The target was General odorant-binding protein 19d-like from Musca domestica.

Target sequence: MKVFWILIFLAAADCDEIVKPNTRCSGEFLQNAIKRCAQAYGATEDDLKDVIYFKPAANHKMKCFRACVFTECKAFTNDGSLVANIPQTTAFLTSRRNASHYQIVEEIGEDCLNKLSSYDDTCELAEQYMQCIGNNTPDDVNLEGSY

Starting minibinder sequence: QFSPRMQRILEMAEERLAELKREKANGEGMSPEELEELENQIEQTEFFIMMMRLLKEMAERSSQ

Predicted structure:
Amino acid sequence: MKVFWILIFLAAADCDEIVKPNTRCSGEFLQNAIKRCAQAYGATEDDLKDVIYFKPAANHKMKCFRACVFTECKAFTNDGSLVANIPQTTAFLTSRRNASHYQIVEEIGEDCLNKLSSYDDTCELAEQYMQCIGNNTPDDVNLEGSY
Amino acid sequence: QFSPRMQRILEMAEERLAELKREKANGEGMSPEELEELENQIEQTEFFIMMMRLLKEMAERSSQ
Repeated sequence: MKVFWILIFLAAADCDEIVKPNTRCSGEFLQNAIKRCAQAYGATEDDLKDVIYFKPAANHKMKCFRACVFTECKAFTNDGSLVANIPQTTAFLTSRRNASHYQIVEEIGEDCLNKLSSYDDTCELAEQYMQCIGNNTPDDVNLEGSY
Repeated sequence: QFSPRMQRILEMAEERLAELKREKANGEGMSPEELEELENQIEQTEFFIMMMRLLKEMAERSSQ
């Protein structure tokens, strides 16, 4: 039993796919990635609002704007799947209020990750993950950043 | 379009960030857990402010 826990812990500690929320996809890096992707895809302030409020993208090109940000943040594996730690990143970026919001969003993100089918189109994958978060988060857990 | 309501929200977040930073600077008697929660709230509030400022910047370019 204890040996089993040690092996699980060591495997998690050695996994390069586990990215802490604020080591790459946070702060100034994330802001600049959004700016680069917005320029590349012609995203407007309304398209960014859709991201912030977890609303559906206006069209496929704006789904690809989301995938561009995901790519910059290394949220896709080499196979084009979502990385295992994306729920932690989602929870950190949306949980300004307290640790209980973080845990709720992290659990929803894990459930969403487990429900999503593999997609050939990473633009659609990014969109479906964000819609899953938005659709399954209770109204009293504010993803939108209102005060 | 960056509305007056969104500007008010941004200002409230900036005030909240200043409060959180003062709490950290005056962190006498905080447990490690309390300090970690305060640090997380600071980082999350900074992220929200950055996103709102980016949204404002993009809205202002659209109105040019």

All structures and binding outcomes described here were computed by a model, and none was measured.

## Met6 to Asp

Met6, in the binder's first helix, packed against the target's Lys49. Its mutation to Asp raised the predicted affinity greatly. Asp6 formed a salt bridge with Lys49 and a hydrogen bond to the target's Tyr53, suggesting that a carboxylate suited this polar pair better than a hydrophobic chain did. The mutation was carried forward.

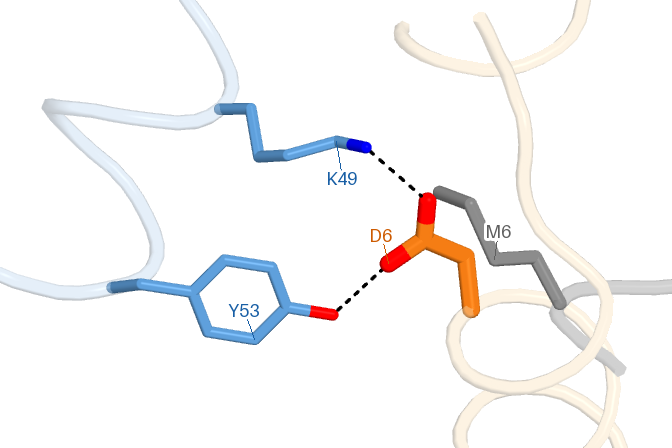
Met6 to Asp beside Lys49 and Tyr53, with the old side chain in gray, the new one in orange and target residues in blue. Dashes in these pictures mark polar contacts in a single prediction; the description keeps to bonds found in a majority of the models.

## Ala59 to Arg

Ala59, in the binder's second helix, rested against the target's Glu45. Changing it to Arg was predicted to be highly unfavorable for binding. Arg59 touched Glu45 without forming a salt bridge, while the binder's Asp6 came close to the same negative charge. The long side chain may have disturbed a close fit, and Ala59 was kept.

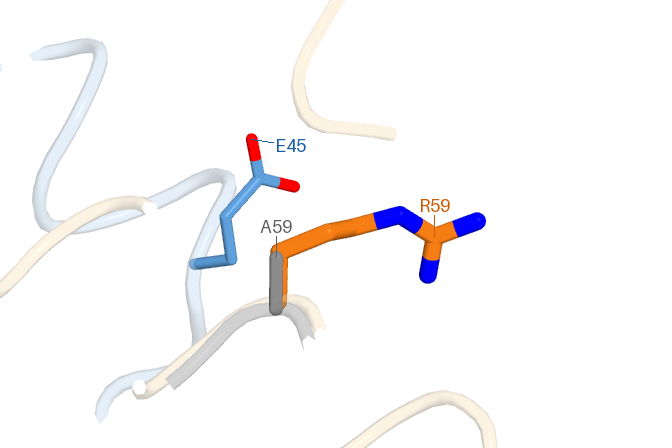
Ala59 to Arg beside the target's Glu45.

## Met58 to Trp

The neighboring Met58 packed against the target's Thr44, Glu45 and Leu48. With Trp in its place, the variant was expected to come out ahead of the best design so far. Trp58 kept those contacts and also reached the target's Ile34, Lys35 and Ala38. The broad indole ring probably covered more of this surface than methionine could, and it was adopted.

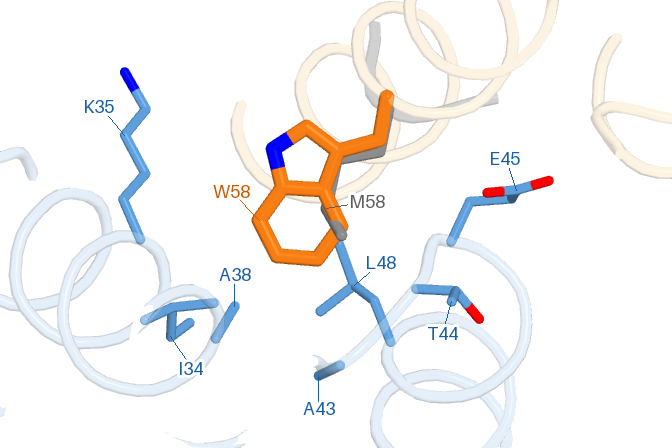
Met58 to Trp among the target's Ile34, Lys35, Ala38, Thr44, Glu45 and Leu48.

## Phe48 to Tyr and Met51 to Glu

Two residues in the middle of the second helix changed together: Phe48, which touched the target's Arg96 and Glu144, became Tyr, and Met51, which touched its Ile34 and Ile52, became Glu. Predicted affinity was diminished. Tyr48 added a hydrogen bond to the Glu144 backbone, whereas Glu51 retained only the Ile52 contact. A charge beside isoleucines was plausibly costly, but neither mutation was examined alone, and both were discarded.

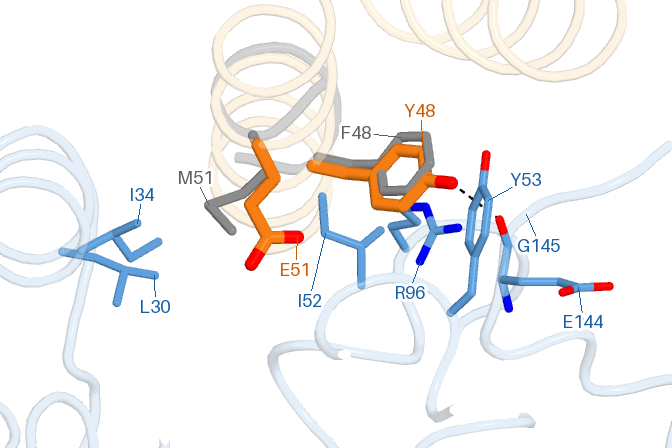
Phe48 to Tyr and Met51 to Glu, with the target's Ile34, Ile52, Arg96 and Glu144.

## Leu54 to Gly and Ala59 to Thr

The binder's Leu54, which lay against the target's Lys35 and Leu48, became Gly, while Ala59, against the target's Glu45, became Thr. Modelled affinity fell sharply, and the binder could not be placed reliably on the target. Glycine removes a packing side chain, and both new residues favor helices less than the old ones, so either could have been responsible. The pair was set aside.

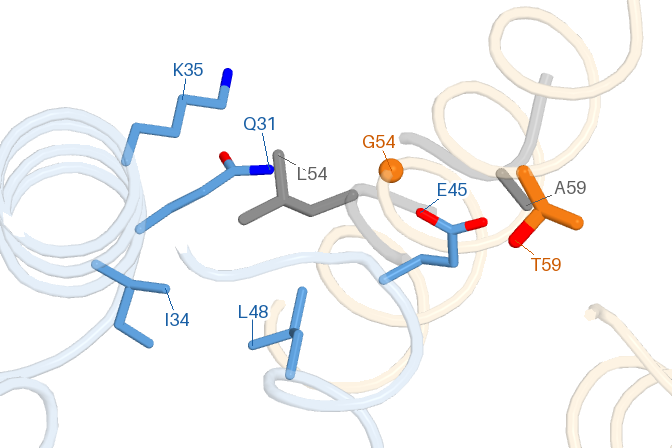
Leu54 to Gly and Ala59 to Thr, with the target's Lys35, Glu45 and Leu48.

## Asn40 to Leu and Met50 to Tyr

In the second helix, Asn40 was changed to Leu and Met50 to Tyr. The former had touched the target's Phe92, and the latter its Gly27 and Gln31. The combination was predicted to be very unfavorable. Leu40 still met Phe92, but Tyr50 only grazed Gln31, and the binder's Glu43 lost a salt bridge to the target's Lys20. The rigid ring may have fitted poorly, although the two effects could not be separated. Neither mutation was kept.

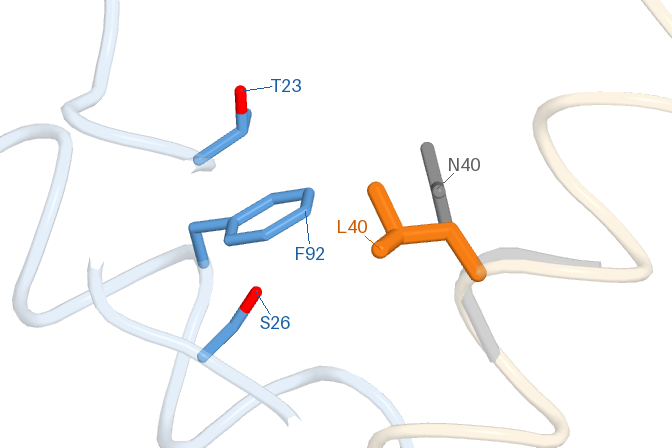
Asn40 to Leu near the target's Thr23, Ser26 and Phe92, with the old binder superimposed on the new pose.

## Gln41 to Asn

The binder's Gln41, which made only glancing contact with the target's Arg96 and Ala99, was shortened to Asn. This variant was expected to fall behind the best design so far. Asn41 hydrogen-bonded to the target backbone at Arg97 and Asn98, while the binder's Gln44 lost its bond to the target's Ser95. That exchange did not clearly explain the decline, though asparagine's lower helix propensity may have contributed. Gln41 remained.

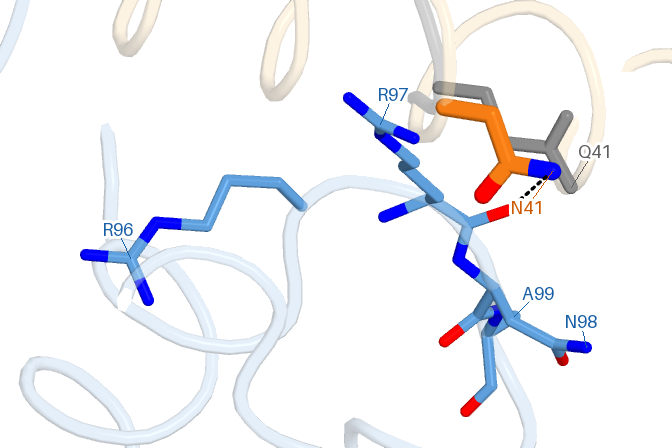
Gln41 to Asn beside the target's Arg96, Arg97, Asn98 and Ala99.

## Trp58 to Asn

The binder's Trp58, spanning the target surface from Ile34 to Leu48, was replaced with Asn. Computed affinity was severely reduced, and no dependable binding arrangement emerged. A short polar side chain presumably could not supply the packing that methionine, and more fully tryptophan, had provided. Trp58 was retained.

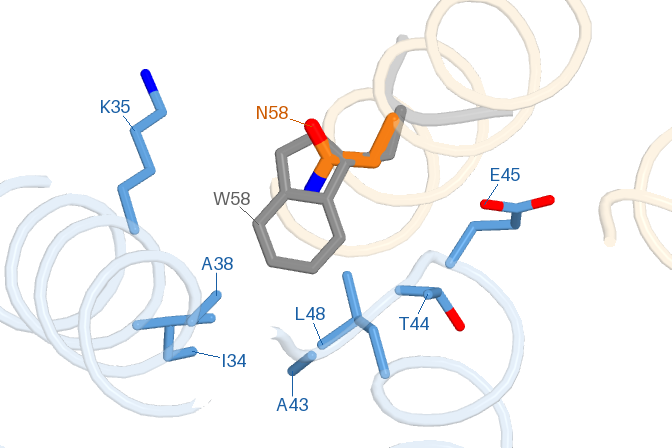
Trp58 to Asn near the target's Ile34, Ala38, Glu45 and Leu48, with the variant superimposed on the earlier design's pose.

## Ser62 to Val

Near the binder's C-terminus, Ser62 formed a hydrogen bond to the target's Glu45. On its mutation to Val, predicted affinity held roughly steady. Val62 could not make that bond and scarcely reached Glu45, implying that the bond was worth little, perhaps because it was exposed to water. The design kept Ser62.

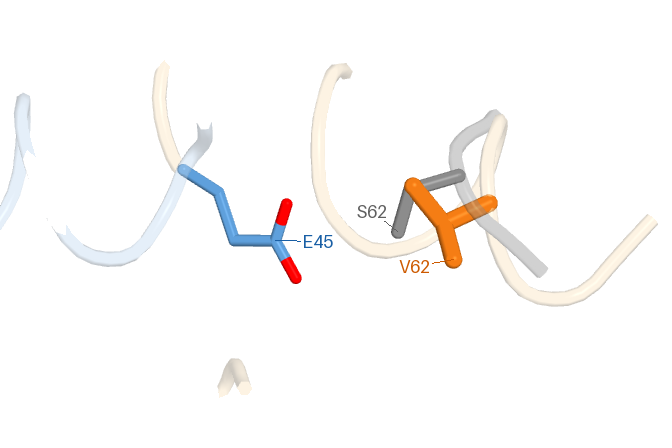
Ser62 to Val beside the target's Glu45.

## Gln44 to Leu

The binder's Gln44 hydrogen-bonded to the target's Ser95 and Phe92 backbone, and packed against its Phe92 and Arg96. Substituting Leu was unfavorable for modelled binding. Leu44 touched the target's Phe92, Leu93, Ser95 and Arg96 but made no hydrogen bonds. A bulky nonpolar group may have shielded polar atoms there from water without satisfying them, and it was not adopted.

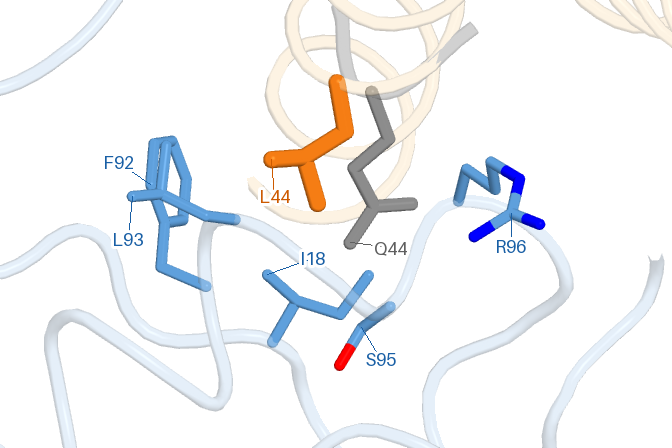
Gln44 to Leu among the target's Phe92, Leu93, Ser95 and Arg96.

## Asp6 to Asn

The binder's Asp6, paired with the target's Lys49 and Tyr53, was changed to Asn. The variant was expected to trail the best design so far by a wide margin, and its position on the target was uncertain. Asparagine has nearly the shape of aspartate but no charge, so this result, like that for methionine, pointed to the importance of the salt bridge. Asp6 stayed.

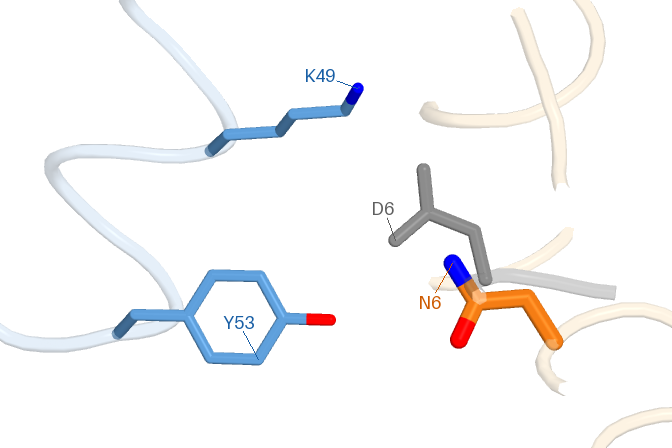
Asp6 to Asn beside the target's Lys49 and Tyr53.

## Glu43 to Gly

Glu43, in the second helix, formed a salt bridge with the target's Lys20 and packed against its Phe92. With Gly in this position, predicted affinity was greatly diminished. Gly43 had no persistent contact, and the binder's Asn40 also left Phe92. Both the missing side chain and a more flexible helix could have contributed. Glu43 was preserved.

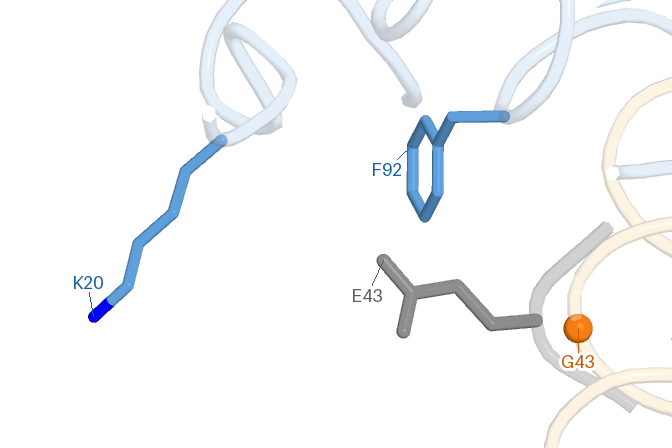
Glu43 to Gly near the target's Lys20 and Phe92.

## Phe47 to Asp

One helical turn along, the binder's Phe47 packed against the target's Leu30 and Leu93. When it was replaced with Asp, modelled affinity rose. Asp47 touched the target's Ser26 and hydrogen-bonded to its Gly27 backbone. The binder's Glu43 exchanged its earlier partners for a hydrogen bond to Ser26, and its Met50 reached Leu30. The smaller residue apparently let the helix settle against this polar loop while methionine took over some hydrophobic packing. Asp47 was carried forward.

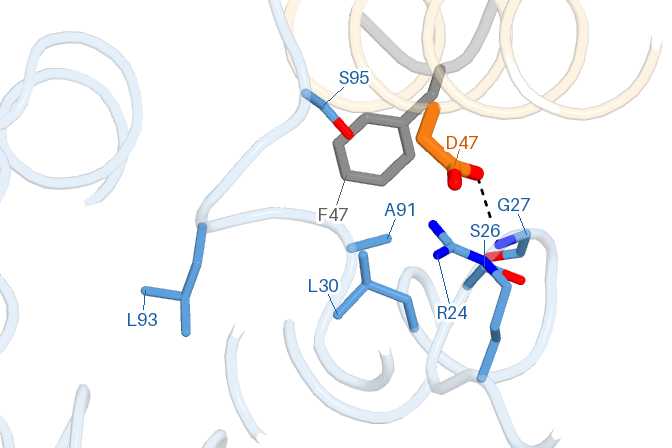
Phe47 to Asp among the target's Ser26, Gly27, Leu30 and Leu93.

## Ser62 to Arg

The binder's Ser62, still hydrogen-bonded to the target's Glu45, was next changed to Arg. The mutation was predicted to be about neutral for binding, although Arg62 formed salt bridges with the target's Glu45 and Asp46. As with valine, the chemistry at this end of the helix seemed to matter little. Ser62 again remained.

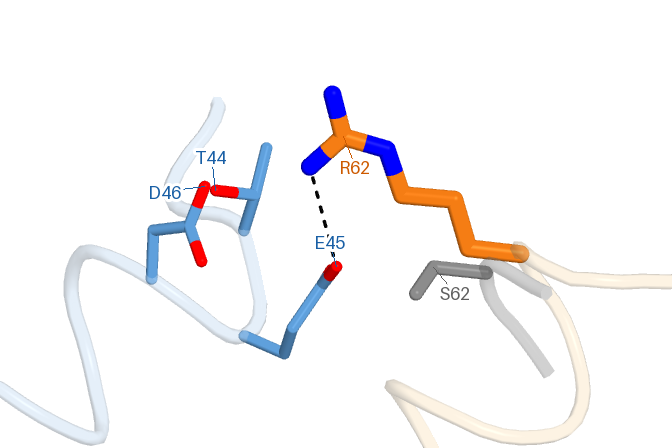
Ser62 to Arg beside the target's Thr44, Glu45 and Asp46.

## Ile9 to Arg and Asp47 to Gln

Ile9, which packed from the first helix against the target's Tyr53 and Glu144, became Arg, and Asp47, at the target's Ser26 and Gly27, became Gln. The variant was expected to bind less well than the best design so far. Arg9 gained a hydrogen bond to Tyr53 and a salt bridge with Glu144. Gln47 kept the loop contacts, but the binder's Met50 lost the target's Leu30. This variant alone could not assign the cost to either mutation, and the pair was dropped.

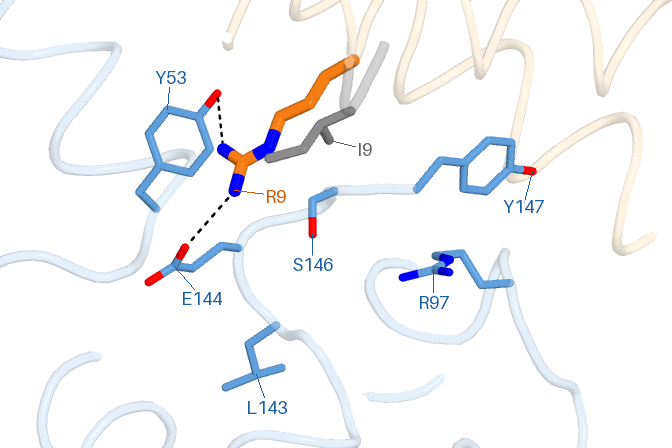
Ile9 to Arg near the target's Tyr53, Glu144 and Ser146.

## Ile9 to Arg alone

The binder's Ile9, against the target's Tyr53 and Glu144, was then changed to Arg with Asp47 left in place. Predicted affinity was essentially retained. Arg9 hydrogen-bonded to the target's Tyr53 and Leu143 backbone and packed against its Arg97 and Tyr147, without net benefit, so Ile9 was kept. The comparison implicated Gln47 in the preceding loss, suggesting that aspartate's charge or shorter length mattered.

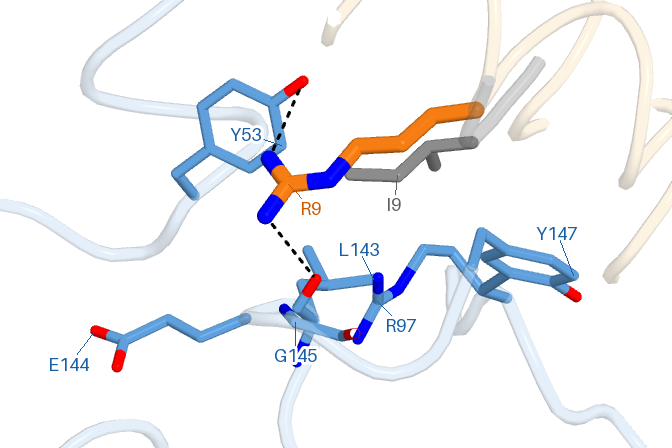
Ile9 to Arg near the target's Tyr53, Arg97, Leu143 and Tyr147.

## Gln44 to Gly and Leu55 to Ala

The binder's Gln44, which by now lay against the target's Tyr102, became Gly, and Leu55, against the target's Glu45, Lys49 and Ile52, became Ala. Together the mutations raised the computed affinity. Gly44 only brushed the target's Arg96, and Ala55 packed against its Leu48. The binder's Asp47 gained a salt bridge with Arg96, and its Asp6 added packing against Lys49. Removing bulk may have allowed a closer fit, though this variant did not show at which site. Both mutations were carried forward.

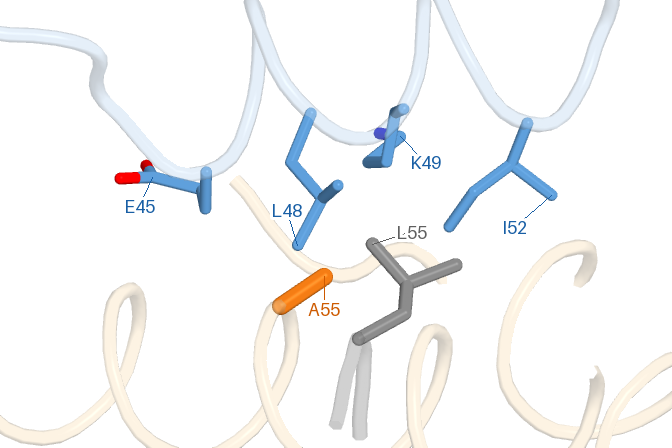
Leu55 to Ala among the target's Glu45, Leu48, Lys49 and Ile52.

## Gly44 to Gln

The binder's Gly44, in marginal contact with the target's Arg96, was returned to Gln. The reversal was roughly neutral for predicted binding. Gln44 hydrogen-bonded to the target's Thr94 and touched its Tyr102, while the salt bridge from the binder's Asp47 to Arg96 disappeared. Because Gly and Gln performed alike, Ala55 was the likely source of the preceding gain. Gly44 was left in place.

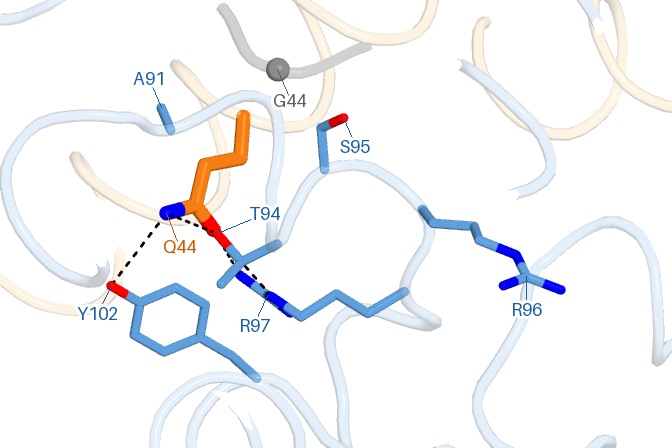
Gly44 to Gln near the target's Thr94, Arg96 and Tyr102.

## Leu54 to Phe

The binder's Leu54, now packed against the target's Gln31 and Ile34, was enlarged to Phe. This variant was expected to fall far behind the best design so far. Phe54 lay against the target's Lys35 and Leu48 instead, and the binder's Asp47, Met50 and Trp58 lost their respective contacts with the target's Ser26, Leu30 and Ile34. The ring probably displaced the helix, and Leu54 was retained.

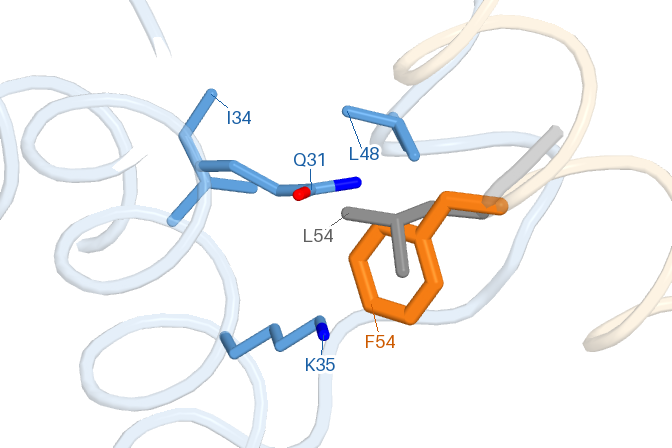
Leu54 to Phe among the target's Gln31, Ile34, Lys35 and Leu48.

## What the predictions favored

The best design overall carried Met6 to Asp, Gln44 to Gly, Phe47 to Asp, Leu55 to Ala and Met58 to Trp. It was predicted to bind far better than the starting design, with a confidently modelled interface.

Final sequence: QFSPRDQRILEMAEERLAELKREKANGEGMSPEELEELENQIEGTEDFIMMMRLAKEWAERSSQ

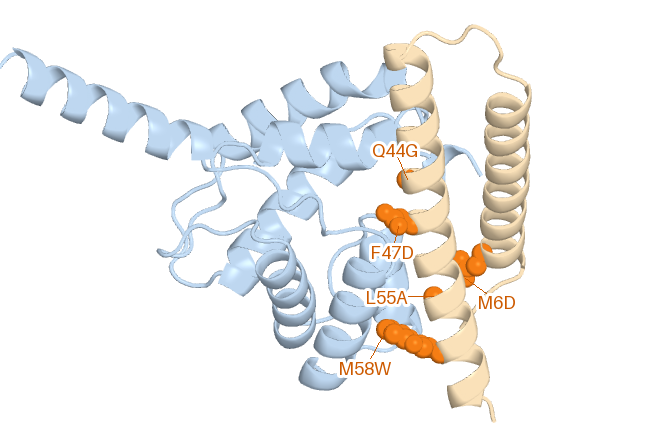
The final complex, with the target in pale blue, the binder in pale orange and side chains that differ from the start as orange spheres.

The predictions favored a hydrophobic face on the binder's second helix, laid across the target's Leu30, Ile34, Leu48 and Ile52. It called for a large aromatic residue at position 58, leucine at 54 and small residues at 55 and 59. Phe48, Met50 and Met51 completed this face, although they were changed only in paired mutations.

On either side, the models favored acidic binder residues: Asp6 facing the target's Lys49 and Tyr53, and Asp47 at its Ser26 and Gly27, joined by Glu43, which like Asp47 paired with the target's Arg96 in the final model. Positions 9 and 62 tolerated the substitutions tried, but extra salt bridges or hydrogen bonds there brought no predicted gain, and position 44 accepted either Gly or Gln.

The predictions argued against removing the charge at binder position 6 and, less directly, at 47. They also disfavored Asn at 41 or 58, Gly at 43, Leu at 44, and the added bulk of Phe at 54 or Arg at 59.